The target is a DUF4280 domain-containing protein from Paenibacillus.

Target sequence: MSSIGAIISLISAGLFAEAETYVVRGAELTCSEGTYPTSLNLPRSHGVYIKEKSVMNTTDCVVEKNIGLFGFCKKTGTVCQPELCGIWSKGKKDLLIDEHPALVDSANLTCVLGGIISIAKNGGQE

Starting minibinder: NKKLLKKKFKKAKKFAKKNNLKDYYLAAKPIKDDKYLLIMFFVFKNGEILIEEEEVDKKDVEFMQ

Here is the predicted structure of the unmutated complex.
């Protein structure tokens, strides 16, 4: 049973060190080729919270579910239609949420069409 | 019970204000028999951490929007 011992180990490994870098539902995203920022969405919480805000993981990168549109795309000359490569590039490996690292605000996503999606605001600054 | 998490956060917020805590966290860890282990972490400014645990049925927990 991954019990109290596992939790104590996570705390000892600095589980809550750098809590200010975690990304929560409602974070603000930008695309290098987009004209407008968008919100990072999470329709159903993973069950991990910092001050009542749901923490995201590195697989929260699905178009329409998690990732909206960034307005007009400078690379294509049309409205944003994201085609994302893989998952978020970085996570807190010692904090697994639904078996995936907790998302950190230094992570990026790559759009096949040439944009780099970044986390401008992690949503946790209160 | 749809209000379980709201009640726990309401109590945690009051406790955090009363004790001037640095932070507080909640994790709902799924365990066997359709239950969650709800784990609250209260972080004091001196680095000490208070941990409270409670087992609840999954049917009684609705995650906050």
């Amino acid at each position: 049973m991954s019990s109290i011992g596992a939790i104590i180990s996570l705390i000892s490994a600095g589980l809550f060190a750098e809590a200010e870098t975690y990304v929560v539902r409602g974070a603000e995203l930008t695309c290098s080729e987009g004209t407008y920022p968008t919100s990072l969405n999470l329709p159903r919480s993973h069950g991990v919270y910092i001050k009542e805000k749901s923490v995201m993981n590195t697989t929260d990168c699905v178009v329409e579910k998690n990732i909206g549109l960034f307005g007009f795309c400078k690379k294509t000359g049309t409205v944003c239609q994201p085609e994302l490569c893989g998952i978020w590039s970085k996570g807190k490996k010692d904090l697994l949420i639904d078996e995936h690292p907790a998302l950190v605000d230094s992570a990026n996503l790559t759009c096949v069409l040439g944009g780099i999606i970044s986390i401008a605001k992690n949503g946790g600054q209160e | 019970n749809k209000k379980l998490l709201k009640k726990k956060f309401k109590k945690a917020k009051k406790f955090a204000k009363k004790n001037n805590l640095k932070d507080y966290y909640l994790a709902a860890k799924p365990i066997k028999d359709d239950k969650y282990l709800l784990i609250m972490f209260f972080v004091f400014k001196n680095g000490e951490i208070l941990i409270e645990e409670e087992e609840v049925d999954k049917k009684d927990v609705e995650f906050m929007q």

No experiments stand behind the structures or binding outcomes here; both are predictions.

The first step makes two changes to the starting binder, Y24F and L26F, and the variant is probably the weaker binder. Binder Tyr24 and Leu26 sit on the first strand, where they form backbone hydrogen bonds with target Lys51 and Tyr49, respectively, and lie against those same residues. One change removes a hydroxyl and the other puts a bulkier ring in place of leucine. The variant cannot be placed reliably on the target, and either change could be responsible.

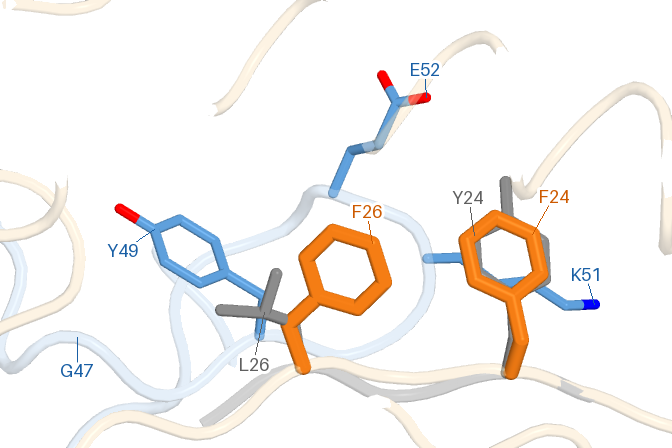
Y24F and L26F overlaid on the earlier pose near target Tyr49, Lys51 and Glu52, with old side chains gray, new ones orange and target residues blue. Here and below, any dashes link polar atoms that lie close in one sampled model; only those that persist from model to model count as bonds in the text.

I39M, on the binder's second strand, is predicted to weaken binding. Binder Ile39 has no consistent contact with the target, yet with methionine the binding mode becomes uncertain. Beta-branched residues such as isoleucine suit strands, so the cost may lie in the binder's own fold.

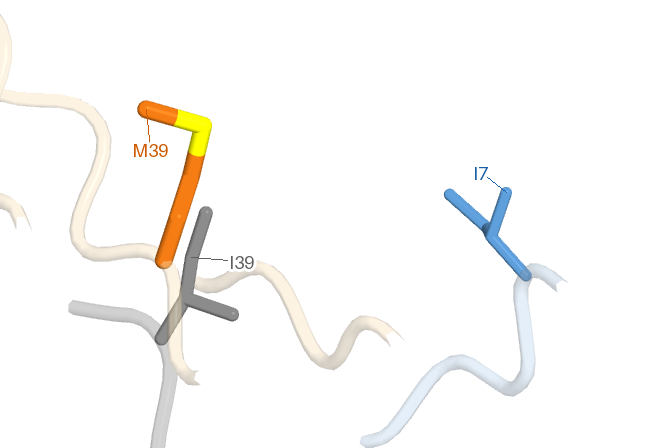
I39M shown with target Ile7.

With A27D and M64L, the binder is expected to bind more weakly than the running best. Binder Ala27, on the first strand, only grazes target Gly47 and Val48. Binder Met64, in the terminal loop, rests against target Tyr49 and Glu52 and has backbone hydrogen bonding to target Arg25 and Tyr49. The variant gives no dependable complex. A charge beside the paired strands could be costly, but its effect cannot be separated from that of M64L.

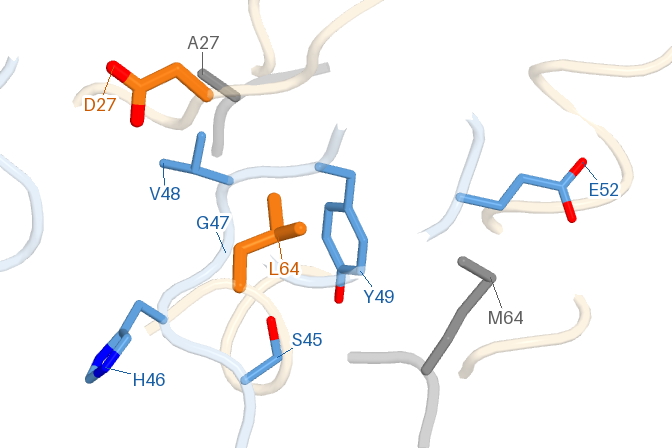
A27D and M64L overlaid on the earlier pose, with target Gly47, Val48, Tyr49 and Glu52.

For L5I, in the binder's helix, the computed call is unfavorable. Binder Leu5 leans on the ring of target Tyr49, while the isoleucine variant has no well-defined position on the target. The two side chains are the same size, which suggests that the location of the branch matters, either for the fit or for the helix.

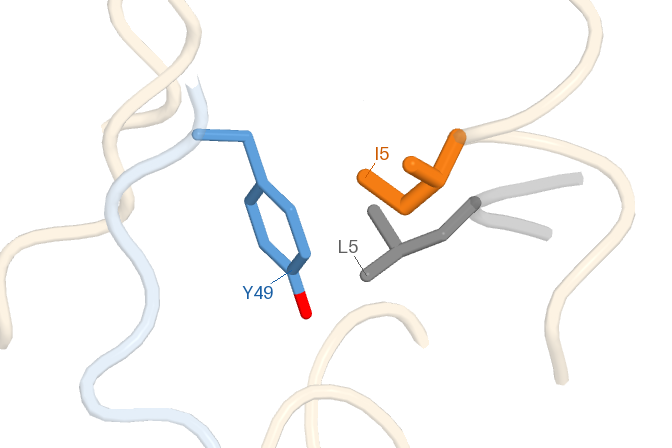
L5I beside target Tyr49.

Versus the running best, the F9K variant is probably the weaker binder. Binder Phe9, a turn further along the helix, sits against target Tyr49 and Glu52. Lysine could in principle pair with that glutamate, but no trustworthy arrangement emerges. Losing the aromatic surface next to target Tyr49 likely outweighs any attraction between charges.

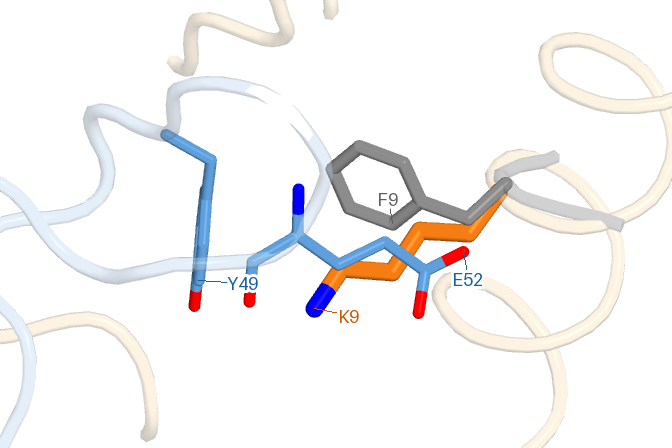
F9K overlaid on the earlier pose, with target Tyr49 and Glu52.

Y25I, on the binder's first strand, is predicted to strengthen binding greatly. Binder Tyr25 contacts target Phe16, Ala19 and Ile50, whereas isoleucine keeps only Ile50. The binder also shifts, and its Met64 loses contact with target Glu52. The gain therefore does not seem to come from extra contacts. A compact, strand-favoring hydrophobic residue may simply let the binder settle better than a long tyrosine does. Y25I is carried forward.

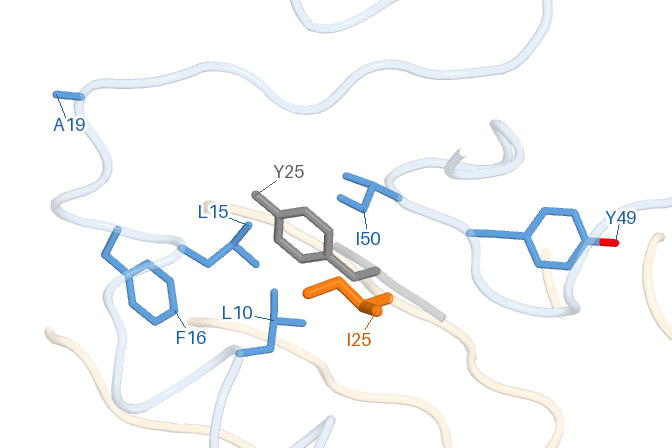
Y25I among target Phe16, Ala19 and Ile50.

With I25V and F41R, the binder is modelled to bind more weakly than the new running best. Binder Val25 keeps target Ile50 and adds Phe16. On the second strand, binder Phe41 has no consistent contact at this stage, and arginine only brushes target Leu10 and Phe16. Elsewhere, binder Ile49 loses target Phe16 and binder Phe63 gains target His46. Either the smaller valine or a charge beside nonpolar residues could explain the drop.

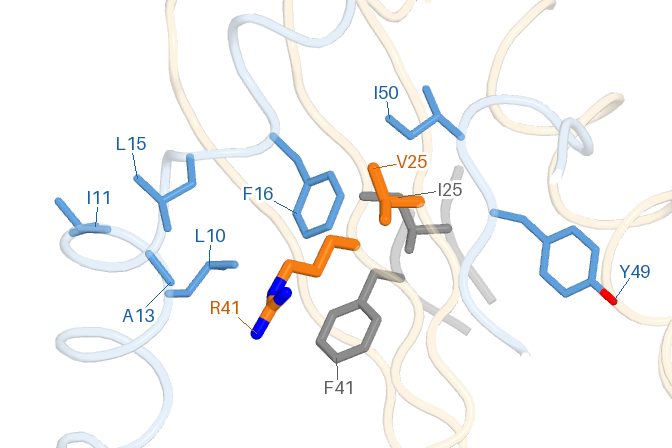
I25V and F41R with target Leu10, Phe16 and Ile50.

For K13I, in the binder's helix, the prediction is strongly unfavorable. Binder Lys13 makes only glancing contact with target Glu52, but with isoleucine the complex is no longer well defined. A long, positive side chain near that acid may matter more than the light contact suggests, and isoleucine is also less suited to a helix.

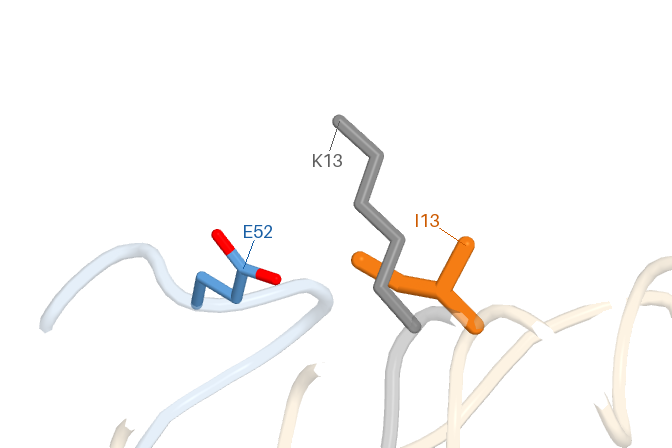
K13I near target Glu52.

Compared with the running best, the I25L variant is expected to be the weaker binder. Binder Ile25 contacts target Ile50, and leucine reaches both Ile50 and Phe16, so the contacts do not explain the loss. Leucine is similarly hydrophobic but lacks the beta branch, pointing to shape or strand preference as a possible reason.

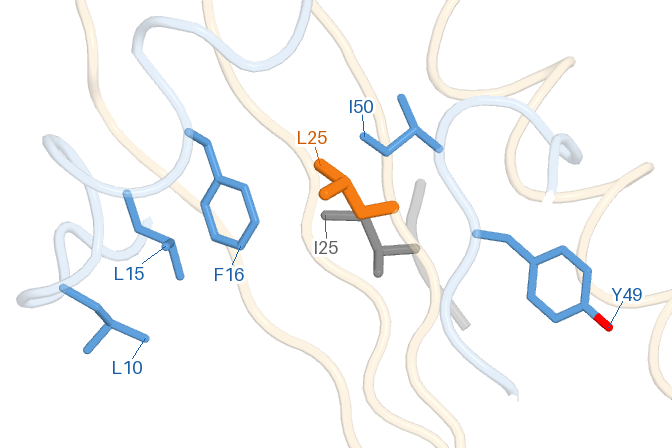
I25L with target Phe16 and Ile50.

F9I in the binder is predicted to weaken binding sharply. The helix gives up the ring that lies against target Tyr49 and Glu52, and the variant has no reliable placement. Since isoleucine is also nonpolar, hydrophobicity alone appears insufficient here.

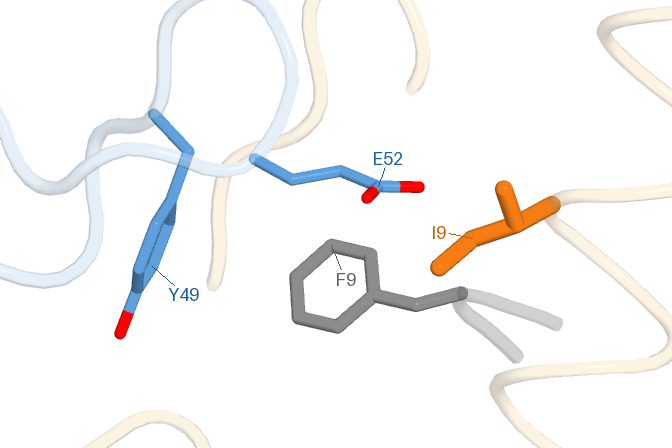
F9I beside target Tyr49 and Glu52.

With V43I, the binder is expected to bind about as strongly as the running best. Binder Val43, on the second strand, just reaches target Phe16, and the extra carbon of isoleucine makes that a fuller contact. It brings no clear benefit, so valine stays.

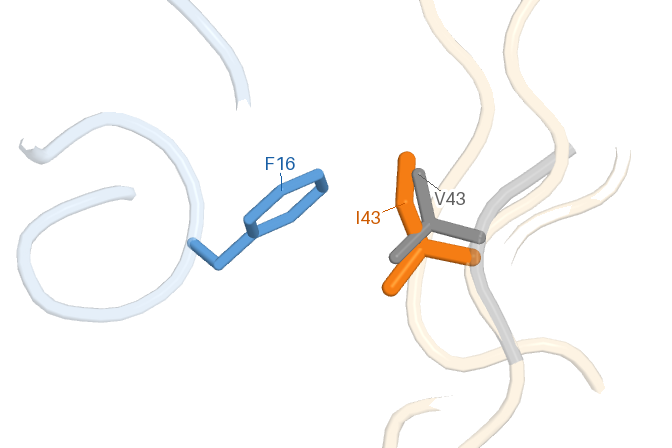
V43I next to target Phe16.

For L26F combined with V43I, the computed call is unfavorable. Binder Phe26 keeps leucine's backbone hydrogen bond and packing with target Tyr49, but the binder moves. Its Ile43 meets target Ile11, where valine had been near Phe16, and its Phe41 picks up target Ile8. Because V43I alone is about neutral, L26F is the likelier cause, perhaps because the ring needs more room than leucine.

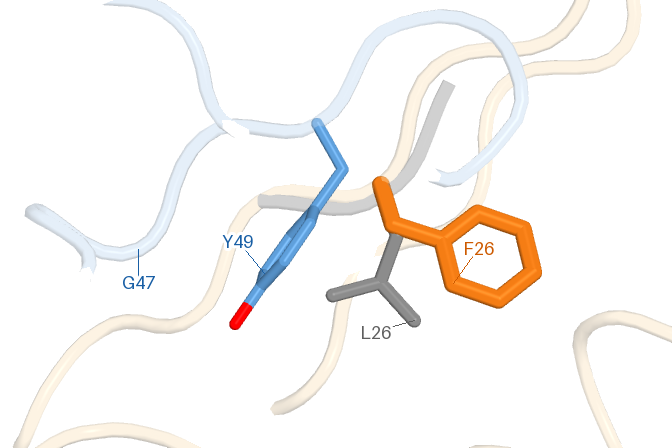
L26F with target Gly47 and Tyr49.

Versus the running best, the variant with L26D and K29L is probably a much weaker binder. Both changes fall on the first strand, where binder Leu26 pairs with and lies against target Tyr49, and binder Lys29 has no regular partner. No convincing complex is obtained. Aspartate is poor in strands and would put a charge against the target's ring, making it the natural suspect, although this step does not isolate it.

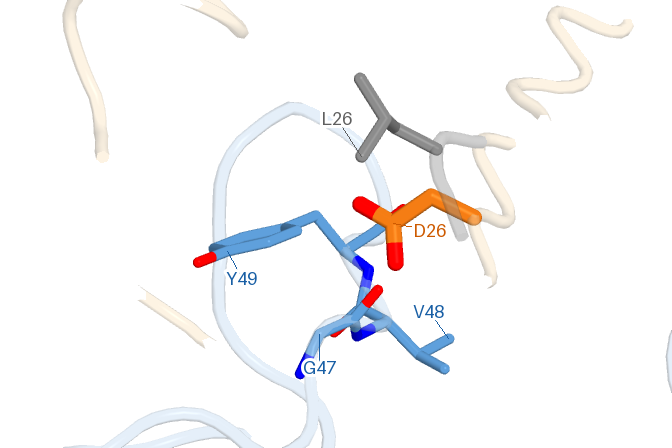
L26D overlaid on the earlier pose, with target Gly47, Val48 and Tyr49.

F9R in the binder's helix is computed to weaken binding greatly. Arginine can stack on aromatic rings and pair with acids, so it looks plausible where binder Phe9 meets target Tyr49 and Glu52. Even so, the variant cannot be positioned with any certainty. Taken with lysine and isoleucine, this suggests that the site prefers the flat, uncharged phenyl ring.

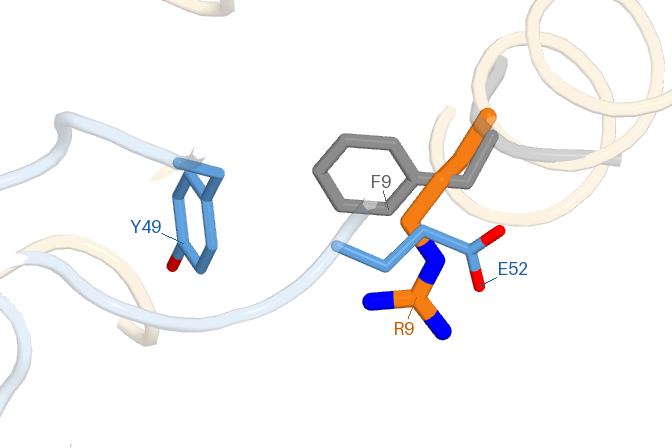
F9R overlaid on the earlier pose, with target Tyr49 and Glu52.

With K13R and A28L, the binder is predicted to bind much more strongly than the running best. In the helix, binder Arg13 forms a salt bridge with target Glu52, which lysine only grazed. On the first strand, binder Leu28 retains alanine's backbone hydrogen bond with target Gly47 and now also covers that residue, while binder Ile49 loses contact with target Phe16. Arginine's reach suits a carboxylate, and glycine leaves space for a larger neighbor. Either change or both could supply the gain, and both are carried forward.

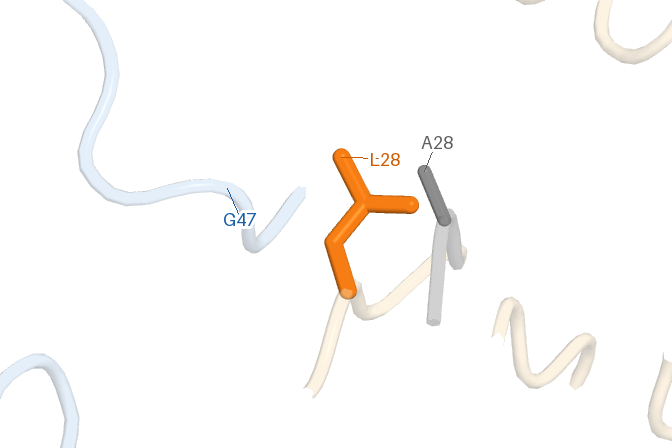
A28L beside target Gly47.

For Y24W, on the binder's first strand, the modelled effect is strongly unfavorable. In the running best, binder Tyr24 pairs with the backbone of target Lys51, lies against Lys51 and Glu52, and hydrogen bonds to Glu52. Tryptophan preserves all of this except the bond to Glu52. That points to a role for the tyrosine hydroxyl, though the larger ring may also fit less well.

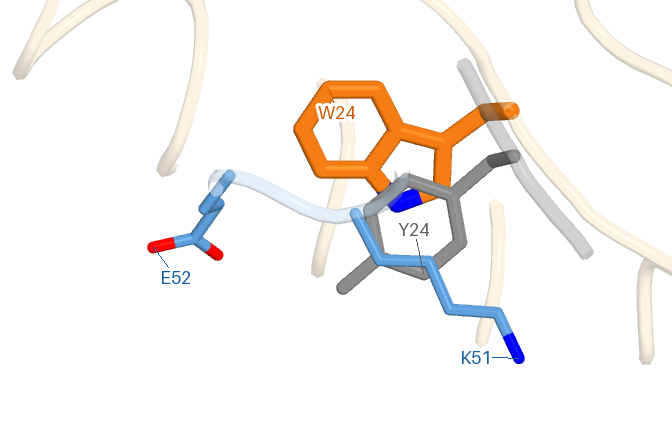
Y24W with target Lys51 and Glu52.

Against the running best, the I25T variant is expected to be a far weaker binder. Binder Ile25 now contacts both target Phe16 and Ile50, and threonine trades them for Leu15. Binder Ile39 also gains target Ile8, while binder Phe63 loses target Arg44. Threonine keeps the beta branch but is smaller and polar, so branching without enough nonpolar surface seems inadequate for this patch.

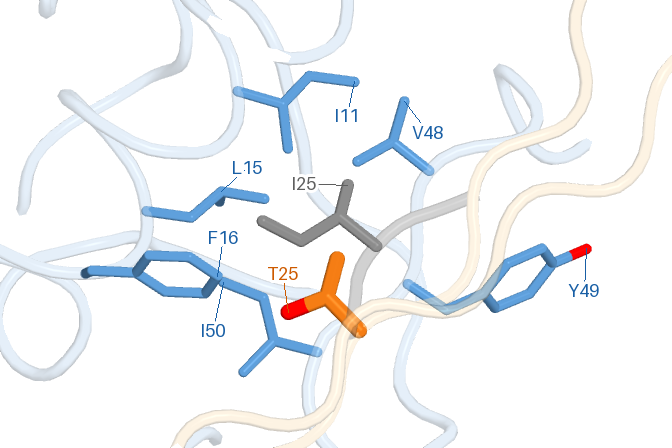
I25T among target Leu15, Phe16 and Ile50.

F41N, on the binder's second strand, is predicted to leave binding about as it is. Binder Phe41 contacts target Phe16 in the running best, and asparagine does too. The binder repositions, its Asp23 leaving target Lys51 and its Ile51 leaving target Ile8. The ring at this position appears dispensable, but with no clear gain the change is not kept.

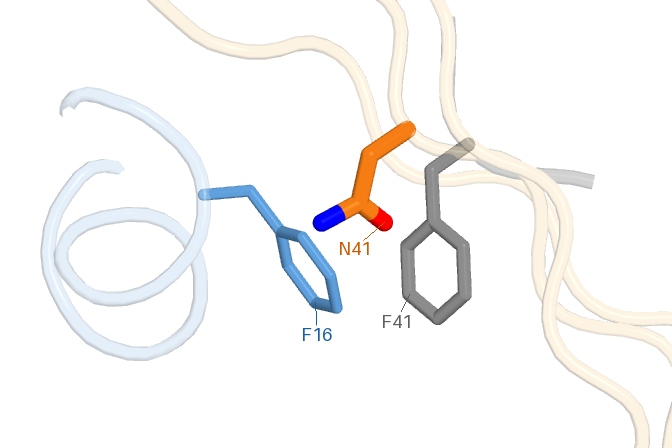
F41N next to target Phe16.

With F63P, in the terminal loop, the binder is expected to bind more strongly than the running best. Binder Phe63 rests against target Arg44 and Ser45, and proline keeps only Arg44. As the binder shifts, however, its Met64 gains a backbone hydrogen bond with target Ser45 and settles against Ser45 and Gly47. Proline restricts the backbone and may hold the loop in a shape that suits these contacts. F63P is kept.

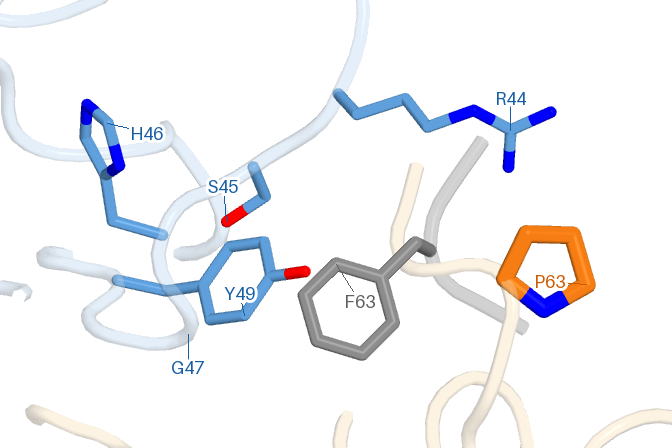
F63P with target Arg44, Ser45 and Gly47.

The best design overall carries K13R, Y25I, A28L and F63P. It is predicted to bind far better than the start, and its interface is modelled with confidence.

Final sequence: NKKLLKKKFKKARKFAKKNNLKDYILALKPIKDDKYLLIMFFVFKNGEILIEEEEVDKKDVEPMQ

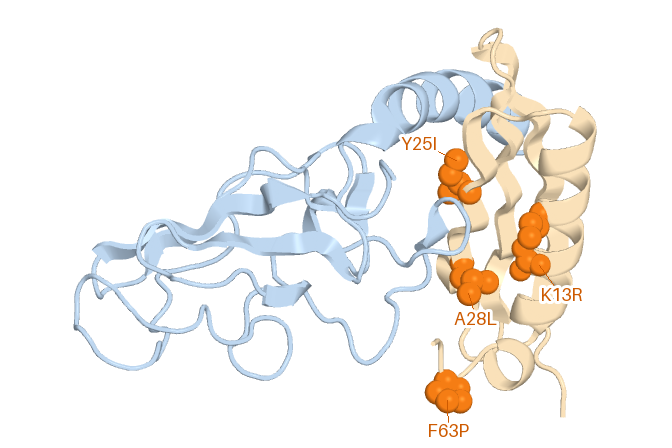
The whole final complex, with the target pale blue, the binder pale orange and side chains that differ from the start as orange spheres.

For this target, the predictions favor a binder strand paired with the target's backbone, with binder Tyr24, Leu26 and Leu28 bonded to target Lys51, Tyr49 and Gly47, respectively. Binder position 24 does best with tyrosine, which can also hydrogen bond to target Glu52. Position 25, facing target Phe16 and Ile50, favors a hydrophobic, beta-branched side chain, with isoleucine ahead of tyrosine, leucine and threonine. Leucine is the safest choice at position 26, although its alternatives appear only alongside other changes.

On the binder's helix, the predictions favor Leu5 and an aromatic Phe9 against target Tyr49, and a long, positive residue at position 13 for target Glu52. Binder Arg13 and Leu28 are supported as a pair. In the terminal loop, the favored arrangement has binder Pro63 beside target Arg44 and binder Met64 bonded to the backbone of target Ser45. Binder positions 41 and 43 look more forgiving, accepting asparagine and isoleucine, respectively.

The predictions argue most firmly against replacing binder Phe9 with a positive or aliphatic residue, putting isoleucine at position 13, enlarging Tyr24 to tryptophan, or making position 25 polar. Even conservative swaps such as L5I and I39M carry a predicted cost, and an added contact is not by itself a sign of a better design.